An exposed β-strand poses two chemical problems at once: its backbone needs hydrogen-bond partners in register, and its side chains need neighbours that suit their charge or greasiness. The site considered here, on the organic solvent tolerance-like N-terminal domain-containing protein of a Rickettsiales bacterium, presents both to a 79-residue minibinder. All structures and outcomes below are computed, reflecting predicted interface quality with no experiment behind them.

Target sequence: MNKIIFLLILLSSISLSQNYSDPIEITADKMEWNRDKDIAVALGNAKAIQGNRILFANKIVASIAEKKNSGEIDTLHAIGNVKFMRDAEEAYGKEAIYDLKKETIVIEGNVSLKKNGNIMVGEKLLIDFRSGISQIEGAKNKGKVKMKYNSPSKD

Starting binder: EKMRYVLVLYPSVNGLPPRFLFGPFPNEEDAEAFLKEYRKDYKKAVKAGDAESMLKFYEKYARRMEKATEEALAAAAAQ

In silico complex, binder last:
Amino acid sequence: MNKIIFLLILLSSISLSQNYSDPIEITADKMEWNRDKDIAVALGNAKAIQGNRILFANKIVASIAEKKNSGEIDTLHAIGNVKFMRDAEEAYGKEAIYDLKKETIVIEGNVSLKKNGNIMVGEKLLIDFRSGISQIEGAKNKGKVKMKYNSPSKD
Amino acid sequence: EKMRYVLVLYPSVNGLPPRFLFGPFPNEEDAEAFLKEYRKDYKKAVKAGDAESMLKFYEKYARRMEKATEEALAAAAAQ
């Protein structure tokens, strides 16, 4: 491999970025990377960290929307025993989708949100990191609790 | 102990920055130690704010990823 050509390509790719989002660091027992589909599957004790946001699951799928071929990751899909942590907040559920462009996380399935010793329960939790709004919803048909919870918008 | 893999992604970059896959690490402690070093070097390069600092950062970790690939291929060939 020609090292000079590699360095020139790398330099041209990086020099213009000014406001970096924190990188996403994913660890797991197994990692499958499909370069053709831009899909990575983190299987077993999967953990994704972005800044002060931590997402645990049995499995995390990182994928690119079909509209792009650039290697940019659009979503993290967390499956099984989901736990999300930010600062003093912990949220639990069966499944979650972290949308990196919208900067939101949606957690579903027997959802609980723990903050400062208080526990709220429902079926779906939406956290919008830009607005700082958190919304928890109960089941639709049987006297379920629907709450809106305004979490801190920033660490 | 279970082996661990580390994948690092850059979700909001308008270019094609390297994606890094590291591992296997023999255990979670080694993977976490690597991530601490990686994170420290990344923050330092970003704080410096110039292309040379970012290039040195990416060259360091690109070489580390290439070295792990060479070791995996050698291990497979020995079987």
């Amino acid at each position: 491999m020609n090292k000079i050509i590699f360095l020139l390509i790398l330099l041209s790719s990086i020099s213009l970025s000014q406001n970096y989002s924190d990188p996403i660091e994913i660890t797991a027992d197994k990692m499958e990377w499909n370069r053709d589909k831009d899909i990575a599957v983190a299987l077993g004790n999967a953990k994704a960290i972005q800044g002060n946001r931590i997402l645990f699951a049995n499995k995390i799928v990182a994928s690119i929307a079909e509209k792009k071929n650039s290697g940019e990751i659009d979503t993290l899909h967390a499956i099984g025993n989901v736990k999300f942590m930010r600062d003093a907040e912990e949220a639990y559920g069966k499944e979650a989708i972290y949308d990196l462009k919208k900067e939101t996380i949606v957690i579903e399935g027997n959802v609980s949100l723990k903050k400062n010793g208080n526990i709220m329960v429902g079926e779906k939790l939406l956290i919008d990191f830009r607005s700082g709004i958190s919304q928890i919803e109960g089941a639709k048909n049987k006297g379920k609790v629907k709450m809106k919870y305004n979490s801190p918008s920033k660490d | 102990e279970k082996m661990r893999y580390v994948l690092v992604l850059y979700p909001s970059v308008n270019g094609l920055p390297p994606r890094f896959l590291f591992g296997p690490f023999p255990n979670e402690e080694d993977a976490e130690a690597f991530l601490k070093e990686y994170r420290k070097d990344y923050k330092k390069a970003v704080k410096a704010g110039d292309a040379e600092s970012m290039l040195k950062f990416y060259e360091k970790y690109a070489r580390r990823m290439e070295k792990a690939t060479e070791e995996a291929l050698a291990a497979a060939a020995a079987q």

Binder Tyr5, Leu7 and Leu9, in the first strand, pair backbone to backbone with target Ala28, Ile26 and Ile24. A second strand, loops and two helices add side-chain contacts. Each trial modifies the template, meaning the best design so far, and substitutions are carried forward only if they improve on it.

Trial 1 is Leu16Ala + Glu32Leu. Binder Leu16, in a loop, rests on target Ser70, while Glu32, in the binder's first helix, forms a salt bridge with target Lys47. The pair is predicted to be strongly deleterious. The model finds no reliable binding arrangement. Losing the charge pair or shrinking the loop contact could be responsible, but the two cannot be separated.

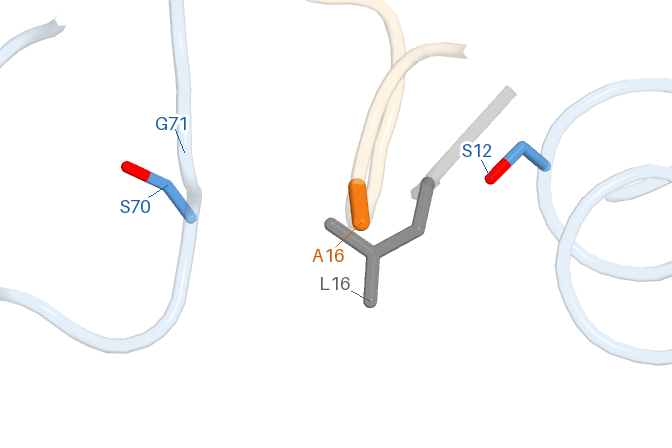
Leu16Ala is shown with the old side chain in gray, the new one in orange, and target Ser12, Ser70 and Gly71 in blue. Each close-up shows one of several predicted models, with close polar atoms joined by dashes; the text goes by what most predictions agree on, which may be fewer bonds.

Trial 2, Tyr10Phe, removes the hydroxyl from a first-strand ring that lies against target Pro23. Predicted binding is improved, and this becomes the template. Phenylalanine keeps the proline contact, the binder shifts, and binder Tyr38 now meets target Glu25. The ring alone apparently suffices against nonpolar proline, and the gain may come from the altered seating.

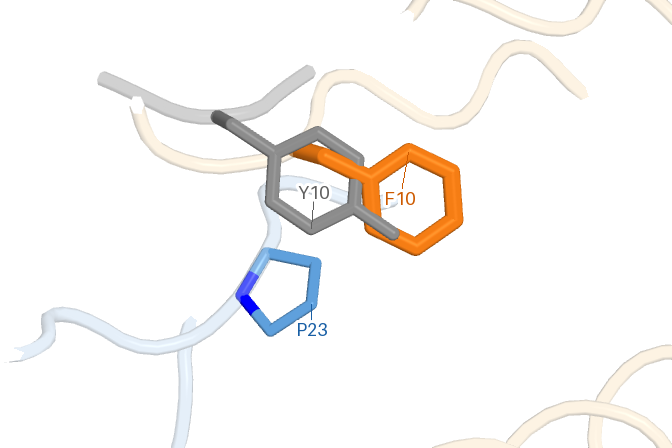
Tyr10Phe is shown beside target Pro23.

Trial 3 is Arg19Gln + Leu35Arg. Binder Arg19, in the second strand, touches target Trp33 and Ile64, and binder Leu35, in the first helix, touches target Glu25. The design scores below the template. Gln19 retains only the tryptophan contact. Arg35 reaches target Ile49 and forms a salt bridge with Glu25, but also approaches the target's positive Lys47. Repulsion there, or the lost packing, may outweigh the new bridge.

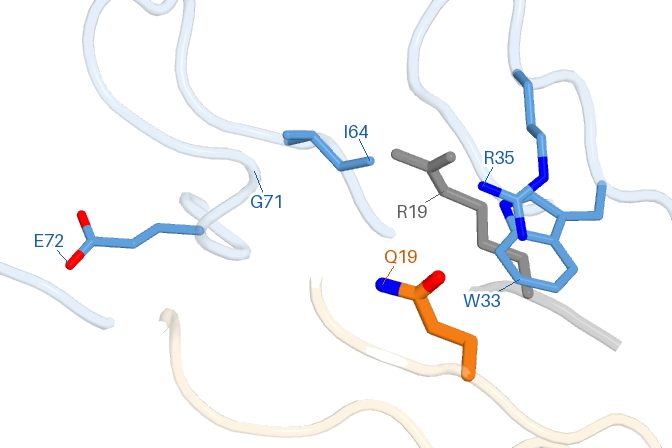
Arg19Gln is shown with target Trp33, Arg35, Ile64, Gly71 and Glu72.

Trial 4, Phe20Pro, changes a second-strand residue that has no persistent contact with the target. Predicted binding is greatly reduced. Proline makes no lasting contact either, but the binder moves and its Tyr38 leaves target Glu25. Proline lacks an amide hydrogen and restricts the backbone, so it probably distorts the strand.

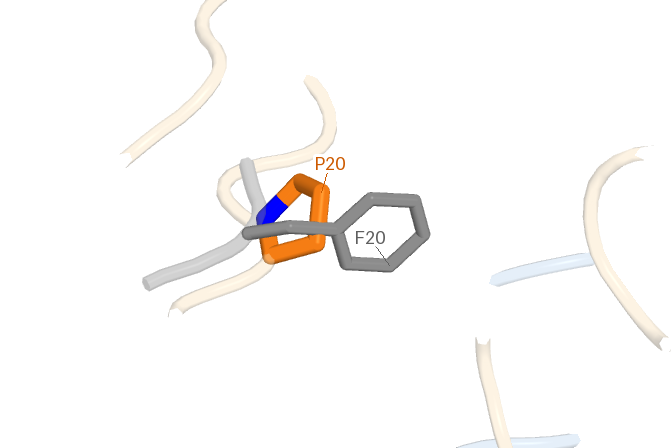
Phe20Pro is shown with the old binder laid onto the new pose and no target residue near enough to draw.

Trial 5 is Arg4His, in the first strand. The arginine forms a salt bridge with target Asp29, lies against target Thr27 and Ala28, and hydrogen-bonds to Thr27 and the target backbone at Gly44 and Asn45. By the model, the variant is far less likely to bind. No dependable complex emerges. Histidine, shorter and mostly neutral, presumably cannot sustain this network.

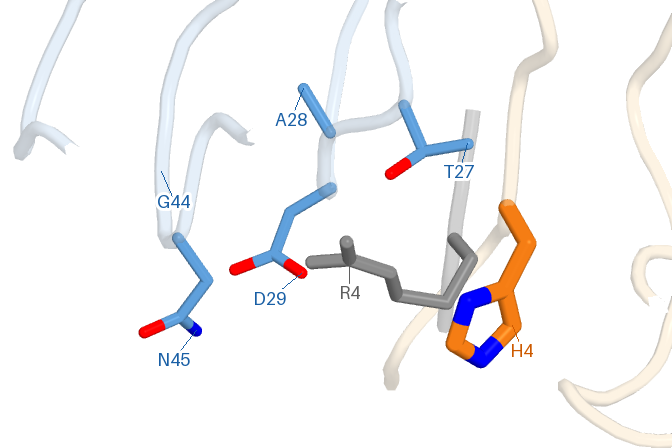
Arg4His is shown with target Thr27, Ala28, Asp29, Gly44 and Asn45.

Trial 6, Leu21Pro, replaces a second-strand side chain resting on target Met31. It is predicted to be harmful. The methionine contact disappears and the binder shifts. Both lost hydrophobic packing and a disturbed strand are plausible causes.

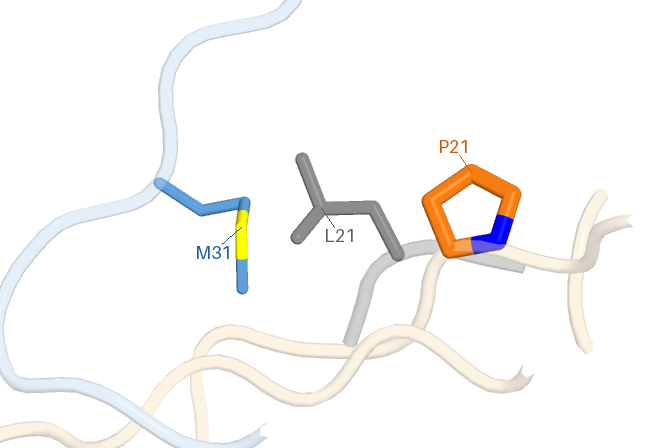
Leu21Pro is shown beside target Met31.

Trial 7 is Leu7Glu. This first-strand leucine pairs through its backbone with target Ile26 and sets its side chain against target Met31 and Trp33. The variant scores far below the template. Glutamate preserves the backbone hydrogen bond but loses both side-chain contacts, suggesting that strand pairing cannot make up for a charge placed on a greasy patch.

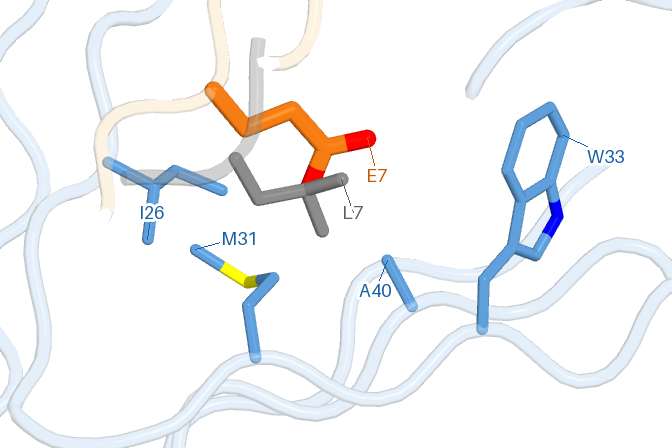
Leu7Glu is shown with target Ile26, Met31, Trp33 and Ala40.

Trial 8, Arg4Tyr, returns to the arginine that links target Thr27, Asp29 and the Gly44–Asn45 loop. The substitution is predicted to be very harmful. Again the model cannot place the binder reliably. Tyrosine offers bulk and a hydroxyl, but these seem no replacement for a positive group with several hydrogen-bond donors.

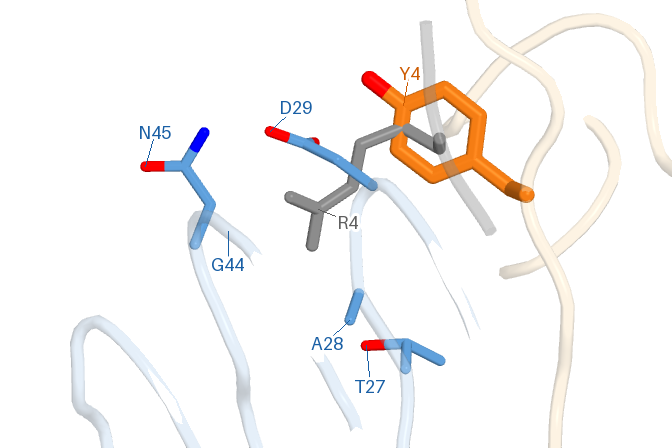
Arg4Tyr is shown with target Thr27, Ala28, Asp29, Gly44 and Asn45.

Trial 9 is Ala31Ser + Tyr38Leu, both in the first helix. Binder Ala31 has no stable target contact, whereas Tyr38 lies against target Pro23 and Glu25. The pair is predicted to be beneficial, and both join the template. Ser31 remains out of steady contact, Leu38 only grazes target Glu25, and the binder repositions. The contacts do not explain the gain, and neither substitution can be credited alone.

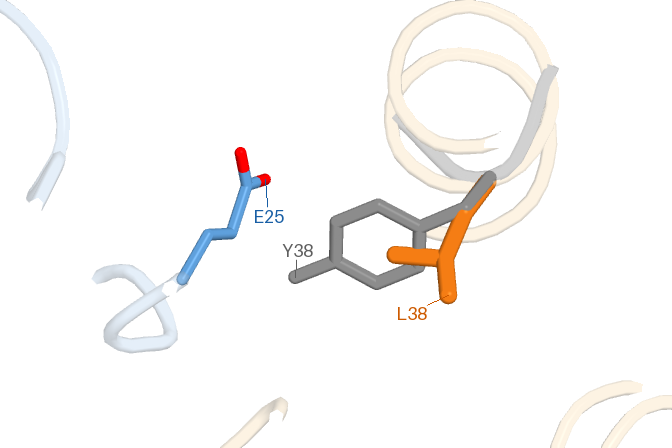
Tyr38Leu is shown near target Glu25, with the old binder laid onto the new pose.

Trial 10, Leu9Phe, enlarges a first-strand residue that pairs with the backbone of target Ile24 and nestles against target Ile24 and Ile73. Predicted binding is reduced. Phenylalanine keeps the backbone bond and the Ile73 contact but exchanges packing against Ile24 for target Ile26 and Ile64, while binder Val8 reaches target Glu25. The ring may fit this hydrophobic surface less well despite its new neighbours.

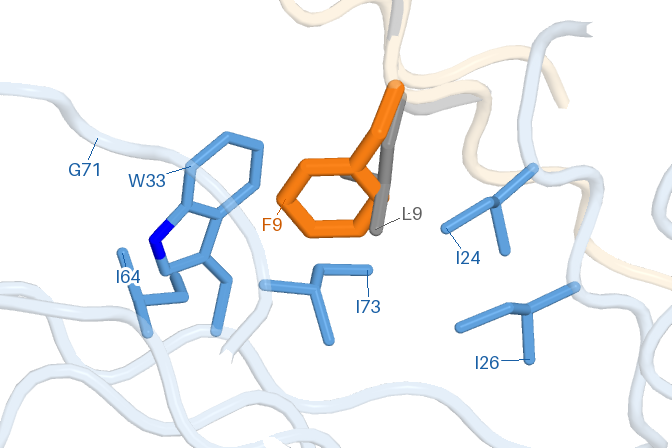
Leu9Phe is shown with target Ile24, Ile26, Trp33, Ile64 and Ile73.

Trial 11 is Met54Asp, in the second helix, where methionine leans on target Tyr20. The change is predicted to be strongly deleterious. Aspartate holds no lasting contact, and the interface rearranges: binder Pro11 moves from target Ser21 to Ile24, and binder Pro17 replaces Arg19 against target Ile64. A short carboxylate is probably a poor partner for the aromatic ring.

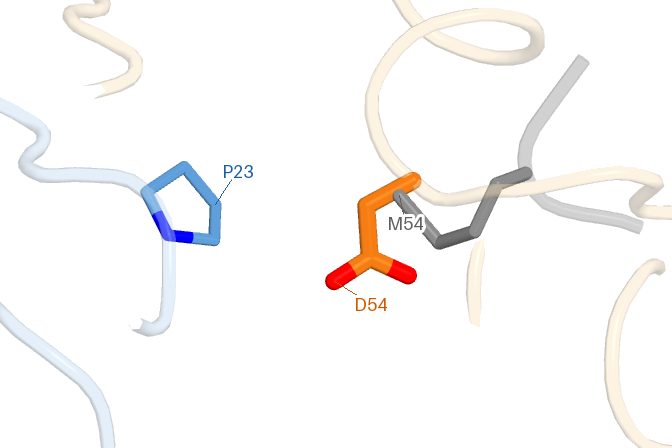
Met54Asp is shown near target Pro23, with the old binder laid onto the new pose.

Trial 12 is Arg39His + Leu55Trp. Binder Arg39, in the first helix, forms a salt bridge with target Glu25, and Leu55, in the second, touches target Leu8 and Leu11. The design scores far below the template. His39 offers the glutamate a hydrogen bond instead, and Trp55 contacts target Leu7. The missing charge pair is a likely cost, although the bulky tryptophan may contribute.

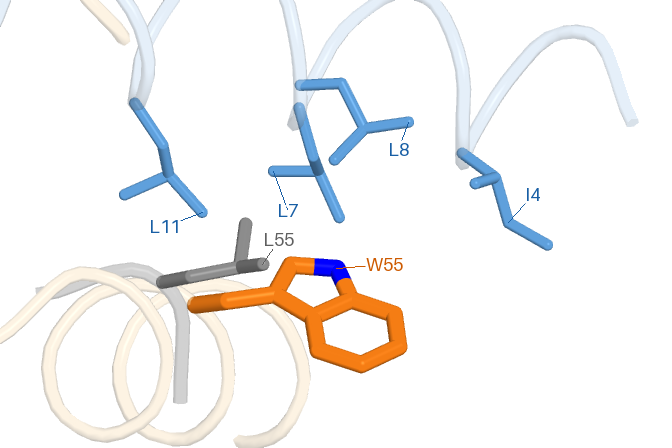
Leu55Trp is shown with target Ile4, Leu7, Leu8 and Leu11.

Trial 13, Leu9Phe + Arg39Tyr, alters the leucine lying against target Ile24 and Ile73 and the arginine paired with target Glu25. By the model, this design is much less likely to bind. Phe9 touches target Ile64 and Ile73, while Tyr39 meets target Pro23 and hydrogen-bonds to Glu25. Leu9Phe alone costs less, which suggests that losing the salt bridge adds to the damage.

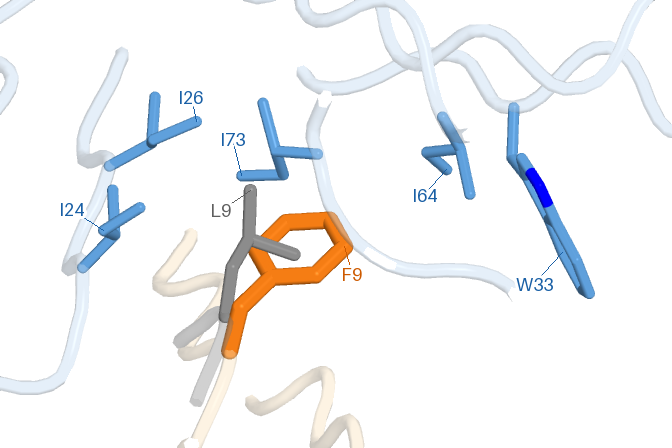
Leu9Phe is shown amid target Ile24, Ile26, Trp33, Ile64 and Ile73.

Trial 14, Arg4Met, puts a flexible, uncharged chain in place of the arginine bonded to target Thr27, Asp29, Gly44 and Asn45. Predicted binding is sharply reduced. Methionine merely brushes target Thr27 and Ala28, and binder Tyr5 loses target Asp29 and Lys30, although binder Glu28 gains a salt bridge with target Lys47. Together with histidine and tyrosine, this points to a need for arginine's charged, hydrogen-bonding tip.

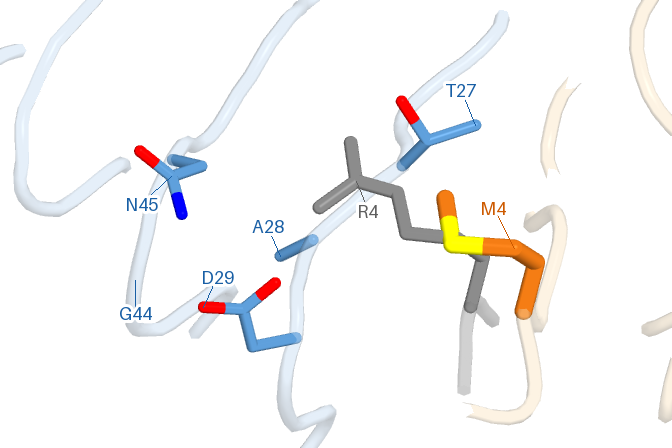
Arg4Met is shown with target Thr27, Ala28, Asp29, Gly44 and Asn45.

Trial 15, Leu7Ile, moves the branch point of the side chain that touches target Met31 and Trp33. The variant scores below the template. Isoleucine keeps these contacts and the backbone bond, and adds packing against target Ile26, while binder Lys2 loses its packing against target Asp29. The contacts give no clear explanation, though branching nearer the backbone may alter the fit.

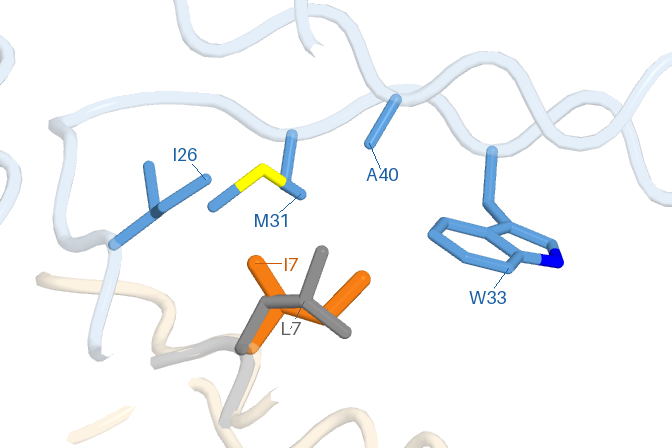
Leu7Ile is shown with target Ile26, Met31, Trp33 and Ala40.

Trial 16, Pro24Arg, changes a second-strand residue with no sustained target contact. It is predicted to be helpful and is kept. Arginine also finds no steady partner, but the binder shifts, bringing its Leu7, Pro18 and Phe22 against target Ile26, Gly71 and Met31, respectively. Some contacts lapse, including the bond from binder Arg4 to target Gly44. The benefit appears indirect, perhaps because removing proline relaxes the strand.

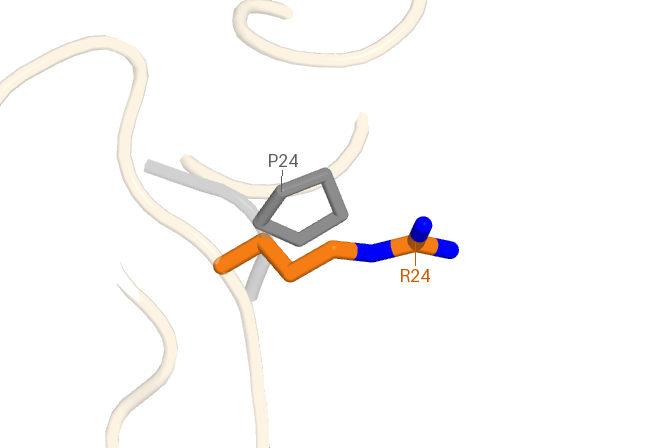
Pro24Arg is shown with no target residue near enough to draw.

The best design overall carries Tyr10Phe + Pro24Arg + Ala31Ser + Tyr38Leu. It scores far above the starting binder, and its interface is predicted with confidence.

Final binder: EKMRYVLVLFPSVNGLPPRFLFGRFPNEEDSEAFLKELRKDYKKAVKAGDAESMLKFYEKYARRMEKATEEALAAAAAQ

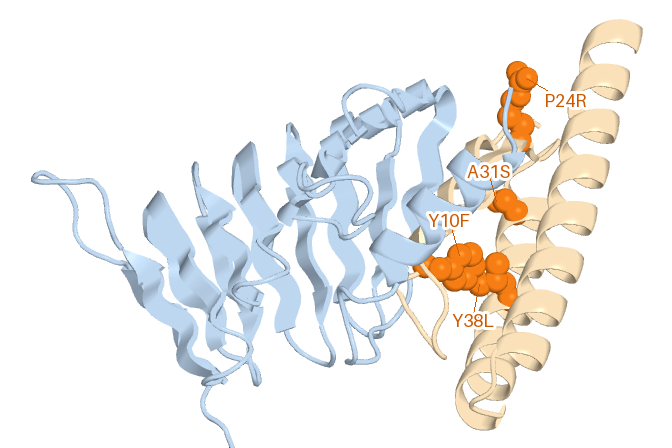
The final complex is shown with the target in pale blue, the binder in pale orange, and side chains that differ from the start as orange spheres.

For this target, the predictions favor a binder strand whose positions 5, 7 and 9 pair with target Ala28, Ile26 and Ile24. Along that strand they favor arginine at 4 for target Asp29 and nearby hydrogen-bond acceptors, leucine at 7 and 9 for the hydrophobic surface around target Met31, Trp33 and Ile73, and phenylalanine at 10 against target Pro23. In the helices they favor methionine over aspartate at 54 and, on the weaker evidence of paired substitutions, binder Arg39 and Glu32 opposite target Glu25 and Lys47. They disfavor neutral replacements at 4, acidic groups at hydrophobic contacts, extra bulk at 9, altered branching at 7, and proline in the second strand, even where it has no steady contact with the target.